Biochemist: The target is a carrier domain-containing protein from Actinomycetes, possibly just one domain of it, and the binder is a 92-residue minibinder.

Target sequence: MNEFTLSDLEEILSAASGTDEPVELGGERADAPFAELGLDSLAILELCGRLERRYGVSVADDAVAEMPTPAAAVAYVNALLAKARA

Starting design: SEEADERIIESVREAIRKIRQGDEEAKRLLEEFMARQSPQLAGLSAALIGDLASVQKKGASGEMPKEAAEERKDEYQEALEKLLRKILAKNR

The predicted pose of the binder on its target:
């Protein structure tokens, strides 16, 4: 029942990358655009699909625009989960 | 209909093939086409198309190994085709 965290986001994106190197999004990186962190539009689209599968929710097709940074993505997902519980 | 949707998808595949070869006009035309199909998803469509073109350029310049560039272009093509199918299903 815990809220979605930056650590949860790191886990999902690390799994999506298919490498052994974990994705690190903490600190100042949480406020940086994903593109500056080496995560392209395809990676963010895969994130959306994984969120849908993991939480059983529908992620809007335009959600990518709502998640320009890791912090924004955490906020977006938490808002989505809160709405699903309502 | 599904037959009409498949004809559209085939036309888009041809446009993607041209983009994968560096065709800037095909890139522009596909961006416009996808935006007309779904104004809501125009931003996502443009981002995917732009990143596909970027991978093509990196492969051509040697910045990215050719095999890796081809694999990444395949992934972008698959993502674009999947997005288009979703858009067409919604438009019906």
């Amino acid at each position: 029942m815990n809220e979605f965290t930056l650590s949860d986001l790191e886990e999902i994106l690390s799994a999506a990358s298919g490498t052994d190197e974990p994705v690190e999004l903490g600190g100042e990186r949480a406020d940086a655009p994903f593109a500056e962190l080496g995560l392209d539009s395809l990676a963010i689209l895969e994130l959306c699909g994984r969120l849908e599968r993991r939480y059983g929710v529908s992620v809007a097709d335009d959600a990518v625009a709502e998640m320009p940074t890791p912090a924004a993505a955490v906020a977006y997902v938490n808002a989505l989960l809160a709405k699903a519980r309502a | 209909s599904e037959e009409a949707d498949e004809r559209i998808i085939e036309s888009v595949r041809e446009a993607i093939r041209k983009i994968r070869q560096g065709d800037e006009e095909a890139k522009r035309l596909l961006e416009e086409f996808m935006a007309r199909q779904s104004p809501q998803l125009a931003g996502l469509s443009a981002a995917l198309i732009g990143d596909l073109a970027s991978v093509q350029k990196k492969g051509a310049s040697g910045e990215m190994p050719k095999e890796a560039a081809e694999e990444r272009k395949d992934e972008y093509q698959e993502a674009l085709e999947k997005l288009l199918r979703k858009i067409l299903a919604k438009n019906r």

How does this design sit on the target?

Structural biologist: Every structure and binding outcome here comes from computation rather than experiment. On binder helix 3, Asp51 hydrogen-bonds to the side chain and backbone of target Ser41, near the similarly charged target Asp40. Binder Leu48 rests against target Ser41 and Leu45, while binder Gln40 and Leu41 meet the target loop bearing Asp61 and Asp62. On helix 4, Arg72 forms a salt bridge and Tyr76 a hydrogen bond with target Asp40, both touching target Leu42, and binder Lys86 pairs with target Asp61. Each trial mutates the best binder so far, called the reference, and is compared with it.

Biochemist: What happens with aspartate 51 to asparagine and lysine 90 to leucine?

Structural biologist: The pair is far inferior by the score. Asp51 hydrogen-bonds to target Ser41 in the reference, whereas Lys90 has no consistent partner. The variant cannot be placed reliably, so its contacts are unknown.

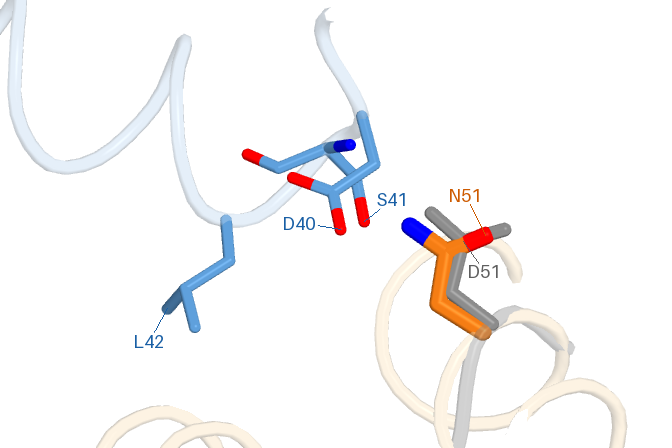
Aspartate 51 to asparagine is overlaid on the reference pose, with the old side chain gray, the new one orange, and target Asp40, Ser41 and Leu42 blue. The close-ups each come from a single predicted structure, whose polar contacts are dashed; a bond that most other predictions lack is treated as absent in the text.

Biochemist: And aspartate 51 to asparagine alone?

Structural biologist: It is expected to hurt greatly even by itself, and the placement is again uncertain. Asparagine would remove any repulsion from target Asp40, but a charged carboxylate probably accepts the hydrogen bonds from target Ser41 better than a neutral amide.

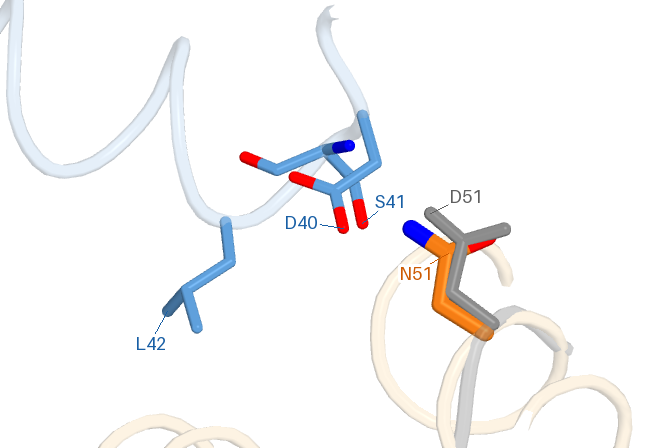
Aspartate 51 to asparagine is superimposed on the reference pose beside target Asp40, Ser41 and Leu42.

Biochemist: How does tyrosine 76 to isoleucine fare?

Structural biologist: It is inferior by the score. Tyrosine hydrogen-bonds to target Asp40 and leans on target Leu42, while the variant has no dependable pose. Isoleucine branches close to the backbone and may fit this spot poorly.

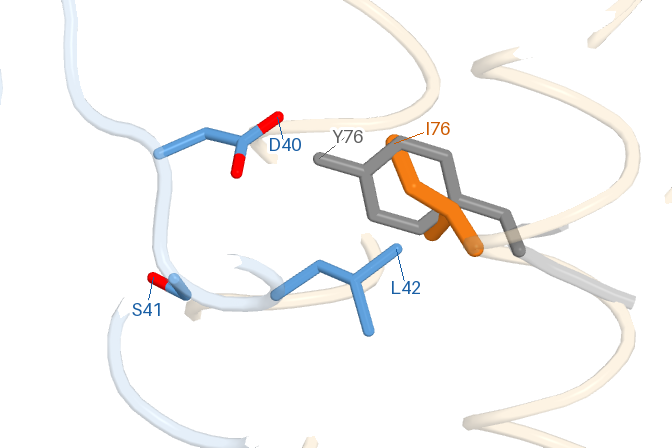
Tyrosine 76 to isoleucine appears with target Asp40, Ser41 and Leu42.

Biochemist: What about leucine 48 to phenylalanine?

Structural biologist: That is far superior by the score and becomes the reference. The ring keeps the contact with target Ser41 and trades target Leu45 for Val64. Elsewhere, binder Asp51 and Tyr76 settle against target Asp40, and binder Ile87 reaches target Asp61 as binder Leu41 leaves it. The larger, flat side chain may fill this patch better and adjust how both helices sit.

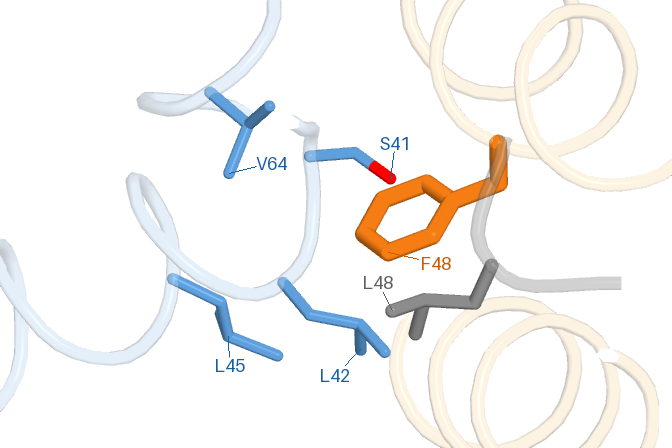
Leucine 48 to phenylalanine is shown with target Ser41, Leu42, Leu45 and Val64.

Biochemist: What comes of glycine 43 to tyrosine with lysine 86 to asparagine?

Structural biologist: Together they are expected to hurt badly. Gly43 only grazes target Ala65, while tyrosine lies against target Val64, Ala65 and Pro68. However, Asn86 keeps little of lysine's contact with target Asp61. Binder Ile87 also loses that aspartate, binder Lys90 loses its salt bridge to it, and binder Glu75 leaves target Leu42. Either mutation could be responsible.

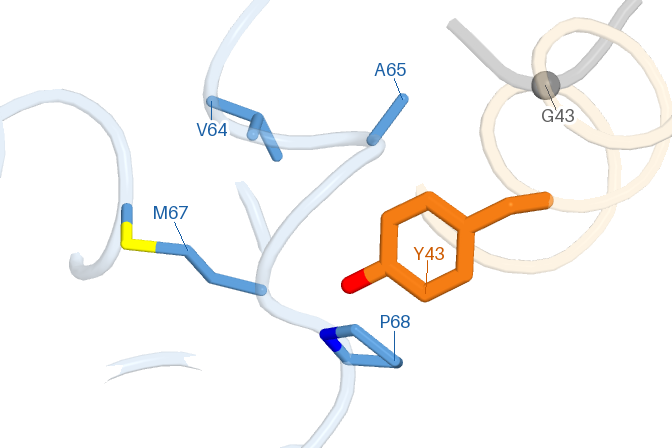
Glycine 43 to tyrosine is drawn with target Val64, Ala65, Met67 and Pro68.

Biochemist: And glycine 43 to tryptophan?

Structural biologist: By the score, it is far inferior. Tryptophan presses against target Ala65, but binder Glu75, Ile87 and Lys90 lose the same contacts, this time with Lys86 unchanged. A rigid, bulky ring here may wedge helix 4 away from its partners.

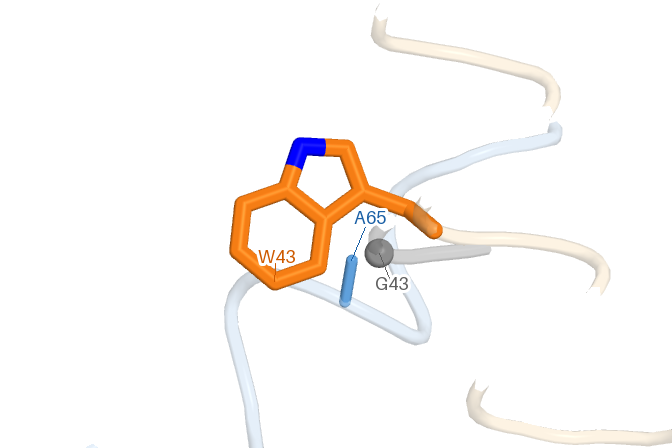
Glycine 43 to tryptophan appears beside target Ala65.

Biochemist: What do serine 45 to valine and tyrosine 76 to leucine do?

Structural biologist: They are expected to help, and both join Phe48 in the reference. Binder position 45 has no regular target contact before or after. Leu76 keeps target Leu42 but gives up target Asp40, so tyrosine's hydrogen bond appears dispensable. Binder Leu44 replaces Gln40 in packing against target Asp62, the backbone of binder Ala47 gains a hydrogen bond to target Ser41, and the charges of binder Asp51 and target Asp40 are no longer close. Leucine may suit the helix better than isoleucine, but neither mutation can be credited alone.

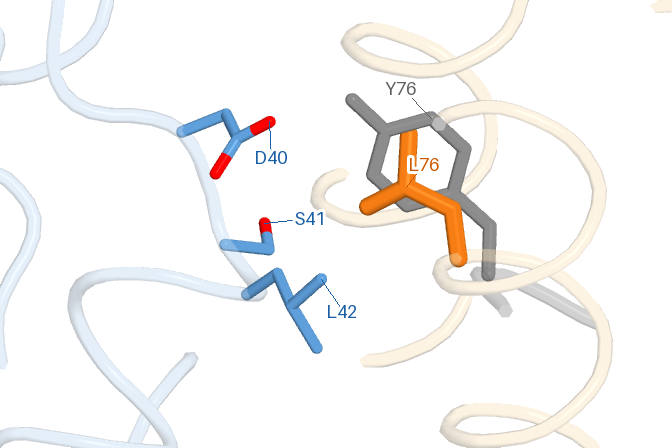
Tyrosine 76 to leucine is shown with target Asp40, Ser41 and Leu42.

Biochemist: How about glycine 43 to lysine?

Structural biologist: It is about level by the score, so glycine stays. Lysine turns a glancing touch on target Ala65 into fuller contact and forms a salt bridge with target Glu66. Its flexibility may avoid the trouble that rings cause, while an exposed salt bridge often adds little.

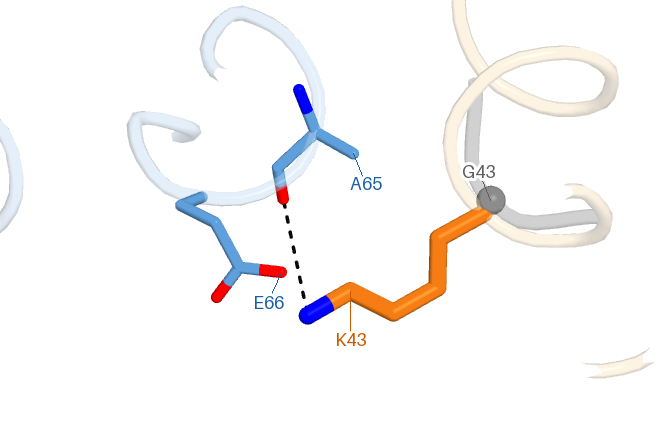
Glycine 43 to lysine appears with target Ala65 and Glu66.

Biochemist: What does aspartate 51 to leucine give?

Structural biologist: A design far inferior by the score, with no trustworthy placement. Aspartate sits against target Asp40 and hydrogen-bonds to target Ser41. Leucine is similar in size, but its hydrocarbon side chain cannot make those bonds, which probably explains the loss.

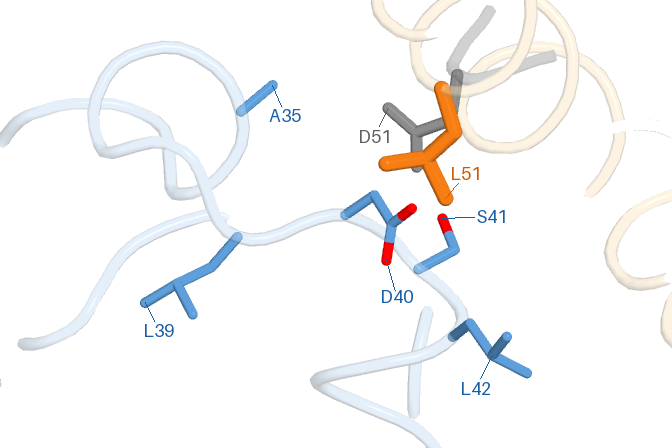
Aspartate 51 to leucine is overlaid on the reference pose near target Asp40, Ser41 and Leu42.

Biochemist: And phenylalanine 48 to asparagine with lysine 86 to glutamate?

Structural biologist: This combination is expected to hurt severely. It removes the ring lying against target Ser41 and Val64 and reverses the charge that pairs with target Asp61. Lost packing and repulsion are both plausible, but no clear pose emerges.

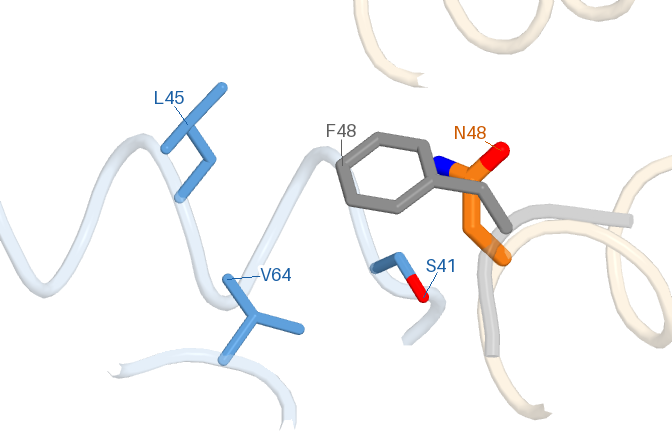
Phenylalanine 48 to asparagine is set onto the reference pose with target Ser41, Leu45 and Val64.

Biochemist: What about leucine 44 to arginine with aspartate 51 to alanine?

Structural biologist: The variant is far inferior by the score, and its position is unresolved. Leu44 touches target Asp62 in the reference, so arginine could in principle pair there, but alanine cannot keep aspartate's hydrogen bonds to target Ser41. Arginine's own effect remains unknown.

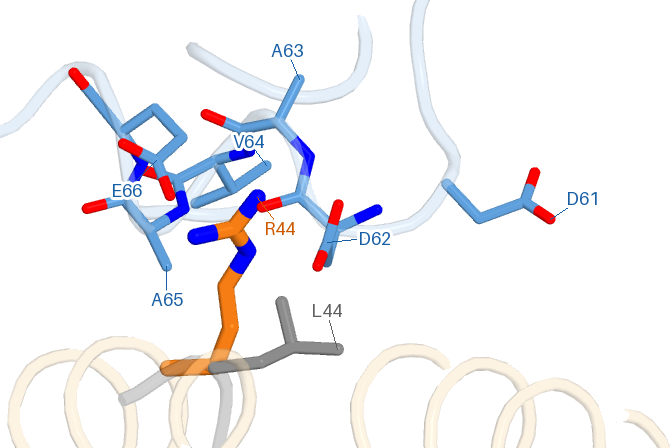
Leucine 44 to arginine is overlaid on the reference pose beside target Asp61 through Glu66.

Biochemist: How does lysine do in place of leucine 83?

Structural biologist: Leucine 83 to lysine is expected to hurt greatly. The leucine nestles against target Leu45 and Asp61, and the variant has no reliable pose. Even with an aspartate nearby, burying a charge beside the target's leucine is probably costly.

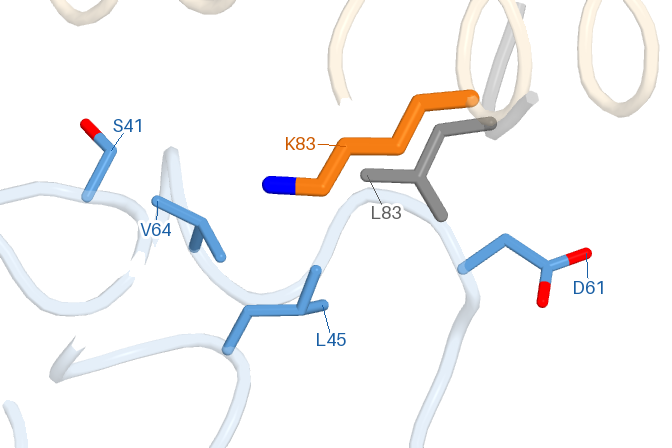
Leucine 83 to lysine is superimposed on the reference pose with target Ser41, Leu45, Asp61 and Val64.

Biochemist: What follows from aspartate 51 to histidine and arginine 72 to histidine?

Structural biologist: The result is far inferior by the score and cannot be positioned with confidence. Histidine is mostly neutral, so it probably replaces neither the carboxylate that holds target Ser41 nor arginine's salt bridge to target Asp40.

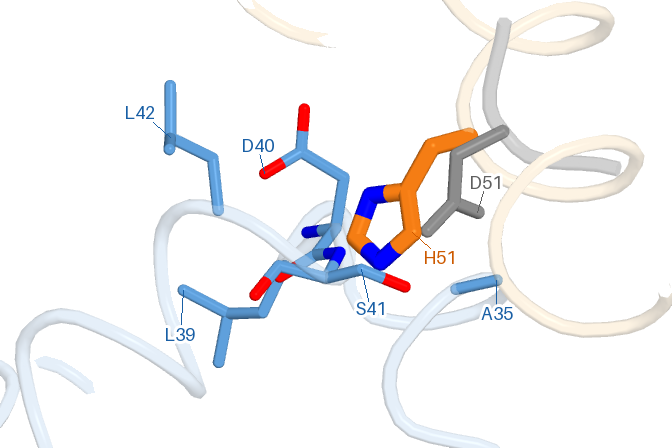
Aspartate 51 to histidine is laid over the reference pose near target Asp40, Ser41 and Leu42.

Biochemist: And aspartate 51 to threonine with glutamate 75 to tryptophan?

Structural biologist: These are expected to hurt substantially. Threonine's hydroxyl may be a poor substitute for the carboxylate at target Ser41. Glu75 only brushes target Leu42, and without a credible pose, tryptophan's role is unclear.

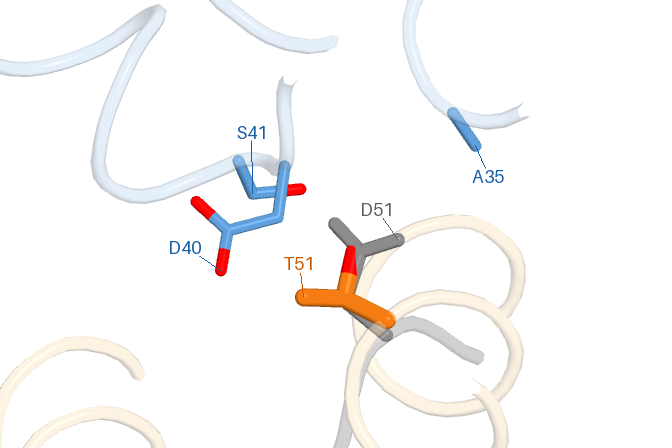
Aspartate 51 to threonine is overlaid on the reference pose with target Ala35, Asp40 and Ser41.

Biochemist: What about phenylalanine 48 to isoleucine with isoleucine 87 to glutamate?

Structural biologist: By the score, that trial is far inferior, and its placement is uncertain. Isoleucine may not span target Ser41 and Val64 as the ring does. Binder Ile87 lies against target Asp61 and Asp62, where glutamate would probably be repelled.

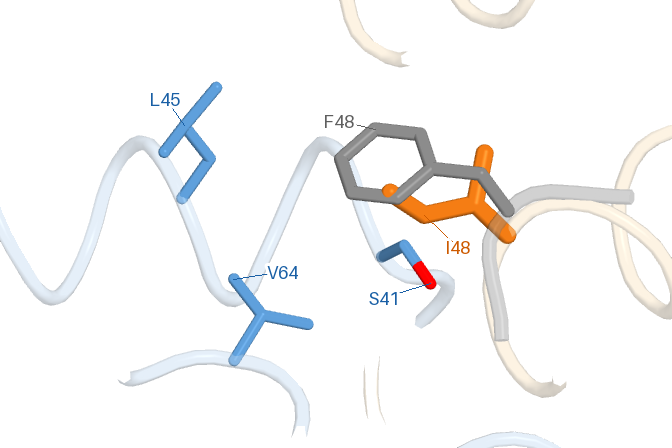
Phenylalanine 48 to isoleucine is set onto the reference pose beside target Ser41, Leu45 and Val64.

Biochemist: How does alanine 26 to phenylalanine fare?

Structural biologist: It is expected to make little difference and is not kept. Neither side chain at this helix 2 position engages the target consistently.

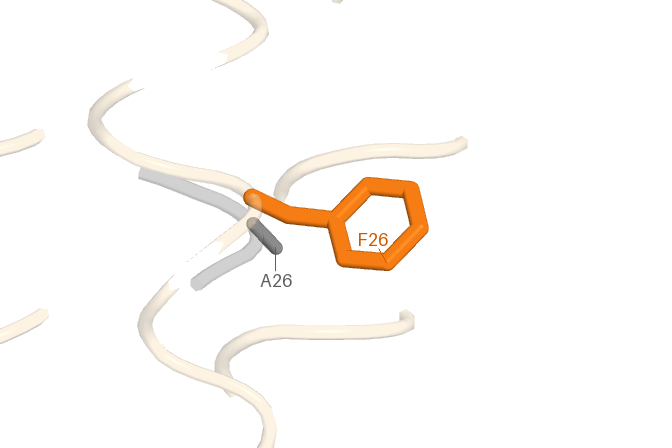
Alanine 26 to phenylalanine is shown with no target residue close enough to draw.

Biochemist: And alanine 47 to serine with isoleucine 87 to valine?

Structural biologist: The pair is inferior by the score. Ser47 preserves the backbone hydrogen bond to target Ser41, while the shorter Val87 keeps target Asp61 but loses target Asp62. That reduced packing may matter, although serine could also contribute, being less favorable in a helix.

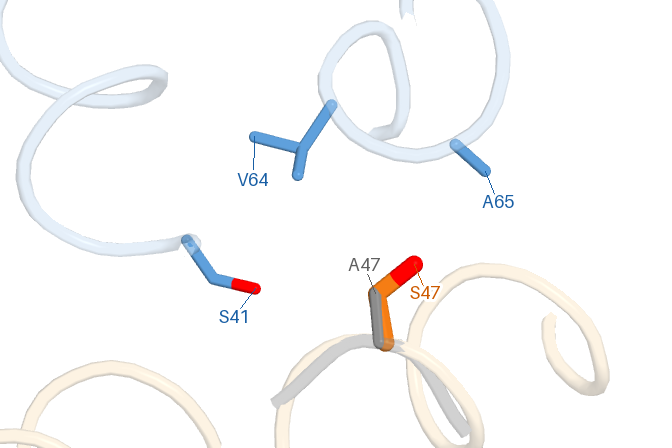
Alanine 47 to serine appears with target Ser41, Val64 and Ala65.

Biochemist: What happens with phenylalanine 48 to histidine and arginine 72 to glutamate?

Structural biologist: They are expected to hurt badly, and no dependable pose results. Histidine offers target Ser41 and Val64 a smaller, more polar ring, and glutamate would turn the attraction to target Asp40 into repulsion. Their effects cannot be separated.

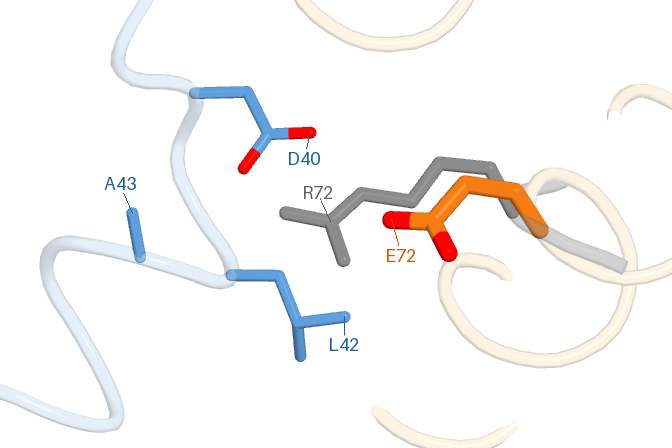
Arginine 72 to glutamate is overlaid on the reference pose with target Asp40, Leu42 and Ala43.

Biochemist: What about glutamine 37 to asparagine?

Structural biologist: The design is essentially tied by the score, so the reference stands. This shortens a helix 2 side chain that has no lasting target contact in either form.

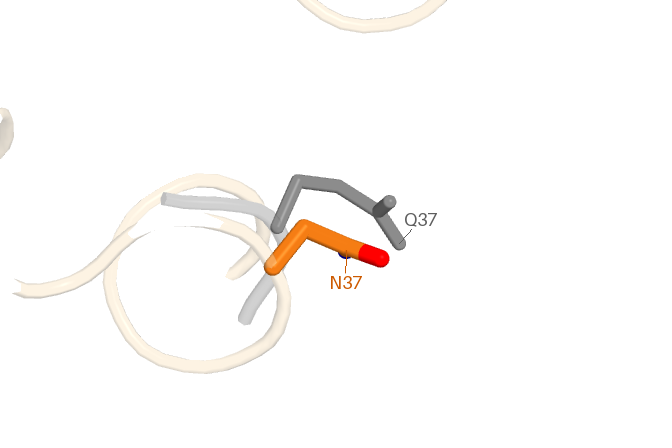
Glutamine 37 to asparagine appears with no target residue near enough to draw.

Biochemist: Which design is best overall?

Structural biologist: The one carrying leucine 48 to phenylalanine, serine 45 to valine and tyrosine 76 to leucine. It is far superior to the start by the score, and its interface is predicted with confidence.

Final design: SEEADERIIESVREAIRKIRQGDEEAKRLLEEFMARQSPQLAGLVAAFIGDLASVQKKGASGEMPKEAAEERKDELQEALEKLLRKILAKNR

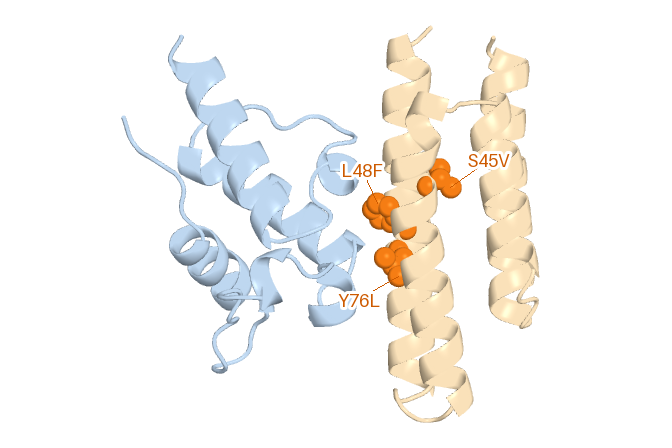
The whole final complex shows the target in pale blue and the binder in pale orange, with side chains that differ from the start as orange spheres.

Biochemist: So what does this target want from a binder?

Structural biologist: On binder helix 3, the predictions favor aspartate at 51, hydrogen-bonding to target Ser41, and phenylalanine at 48, spanning target Ser41 and Val64. The backbone of binder Ala47 also holds that serine, and binder Leu44 covers target Asp62.

On helix 4, they favor hydrophobic side chains flanked by positive charges. Binder Leu76 meets target Leu42, binder Leu83 meets target Leu45 and Asp61, and binder Ile87 meets target Asp61 and Asp62. Binder Arg72 pairs with target Asp40, and binder Lys86 and Lys90 with target Asp61, though support for these charges and for Ile87 rests on modelled contacts and combined mutations.

They disfavor replacing the binder's Asp51, even with asparagine, and placing large rings at 43, isoleucine at 76 or lysine at 83. Acidic side chains facing the target's aspartates also look unwise. Extra contacts alone are not expected to help, especially when they disturb existing ones.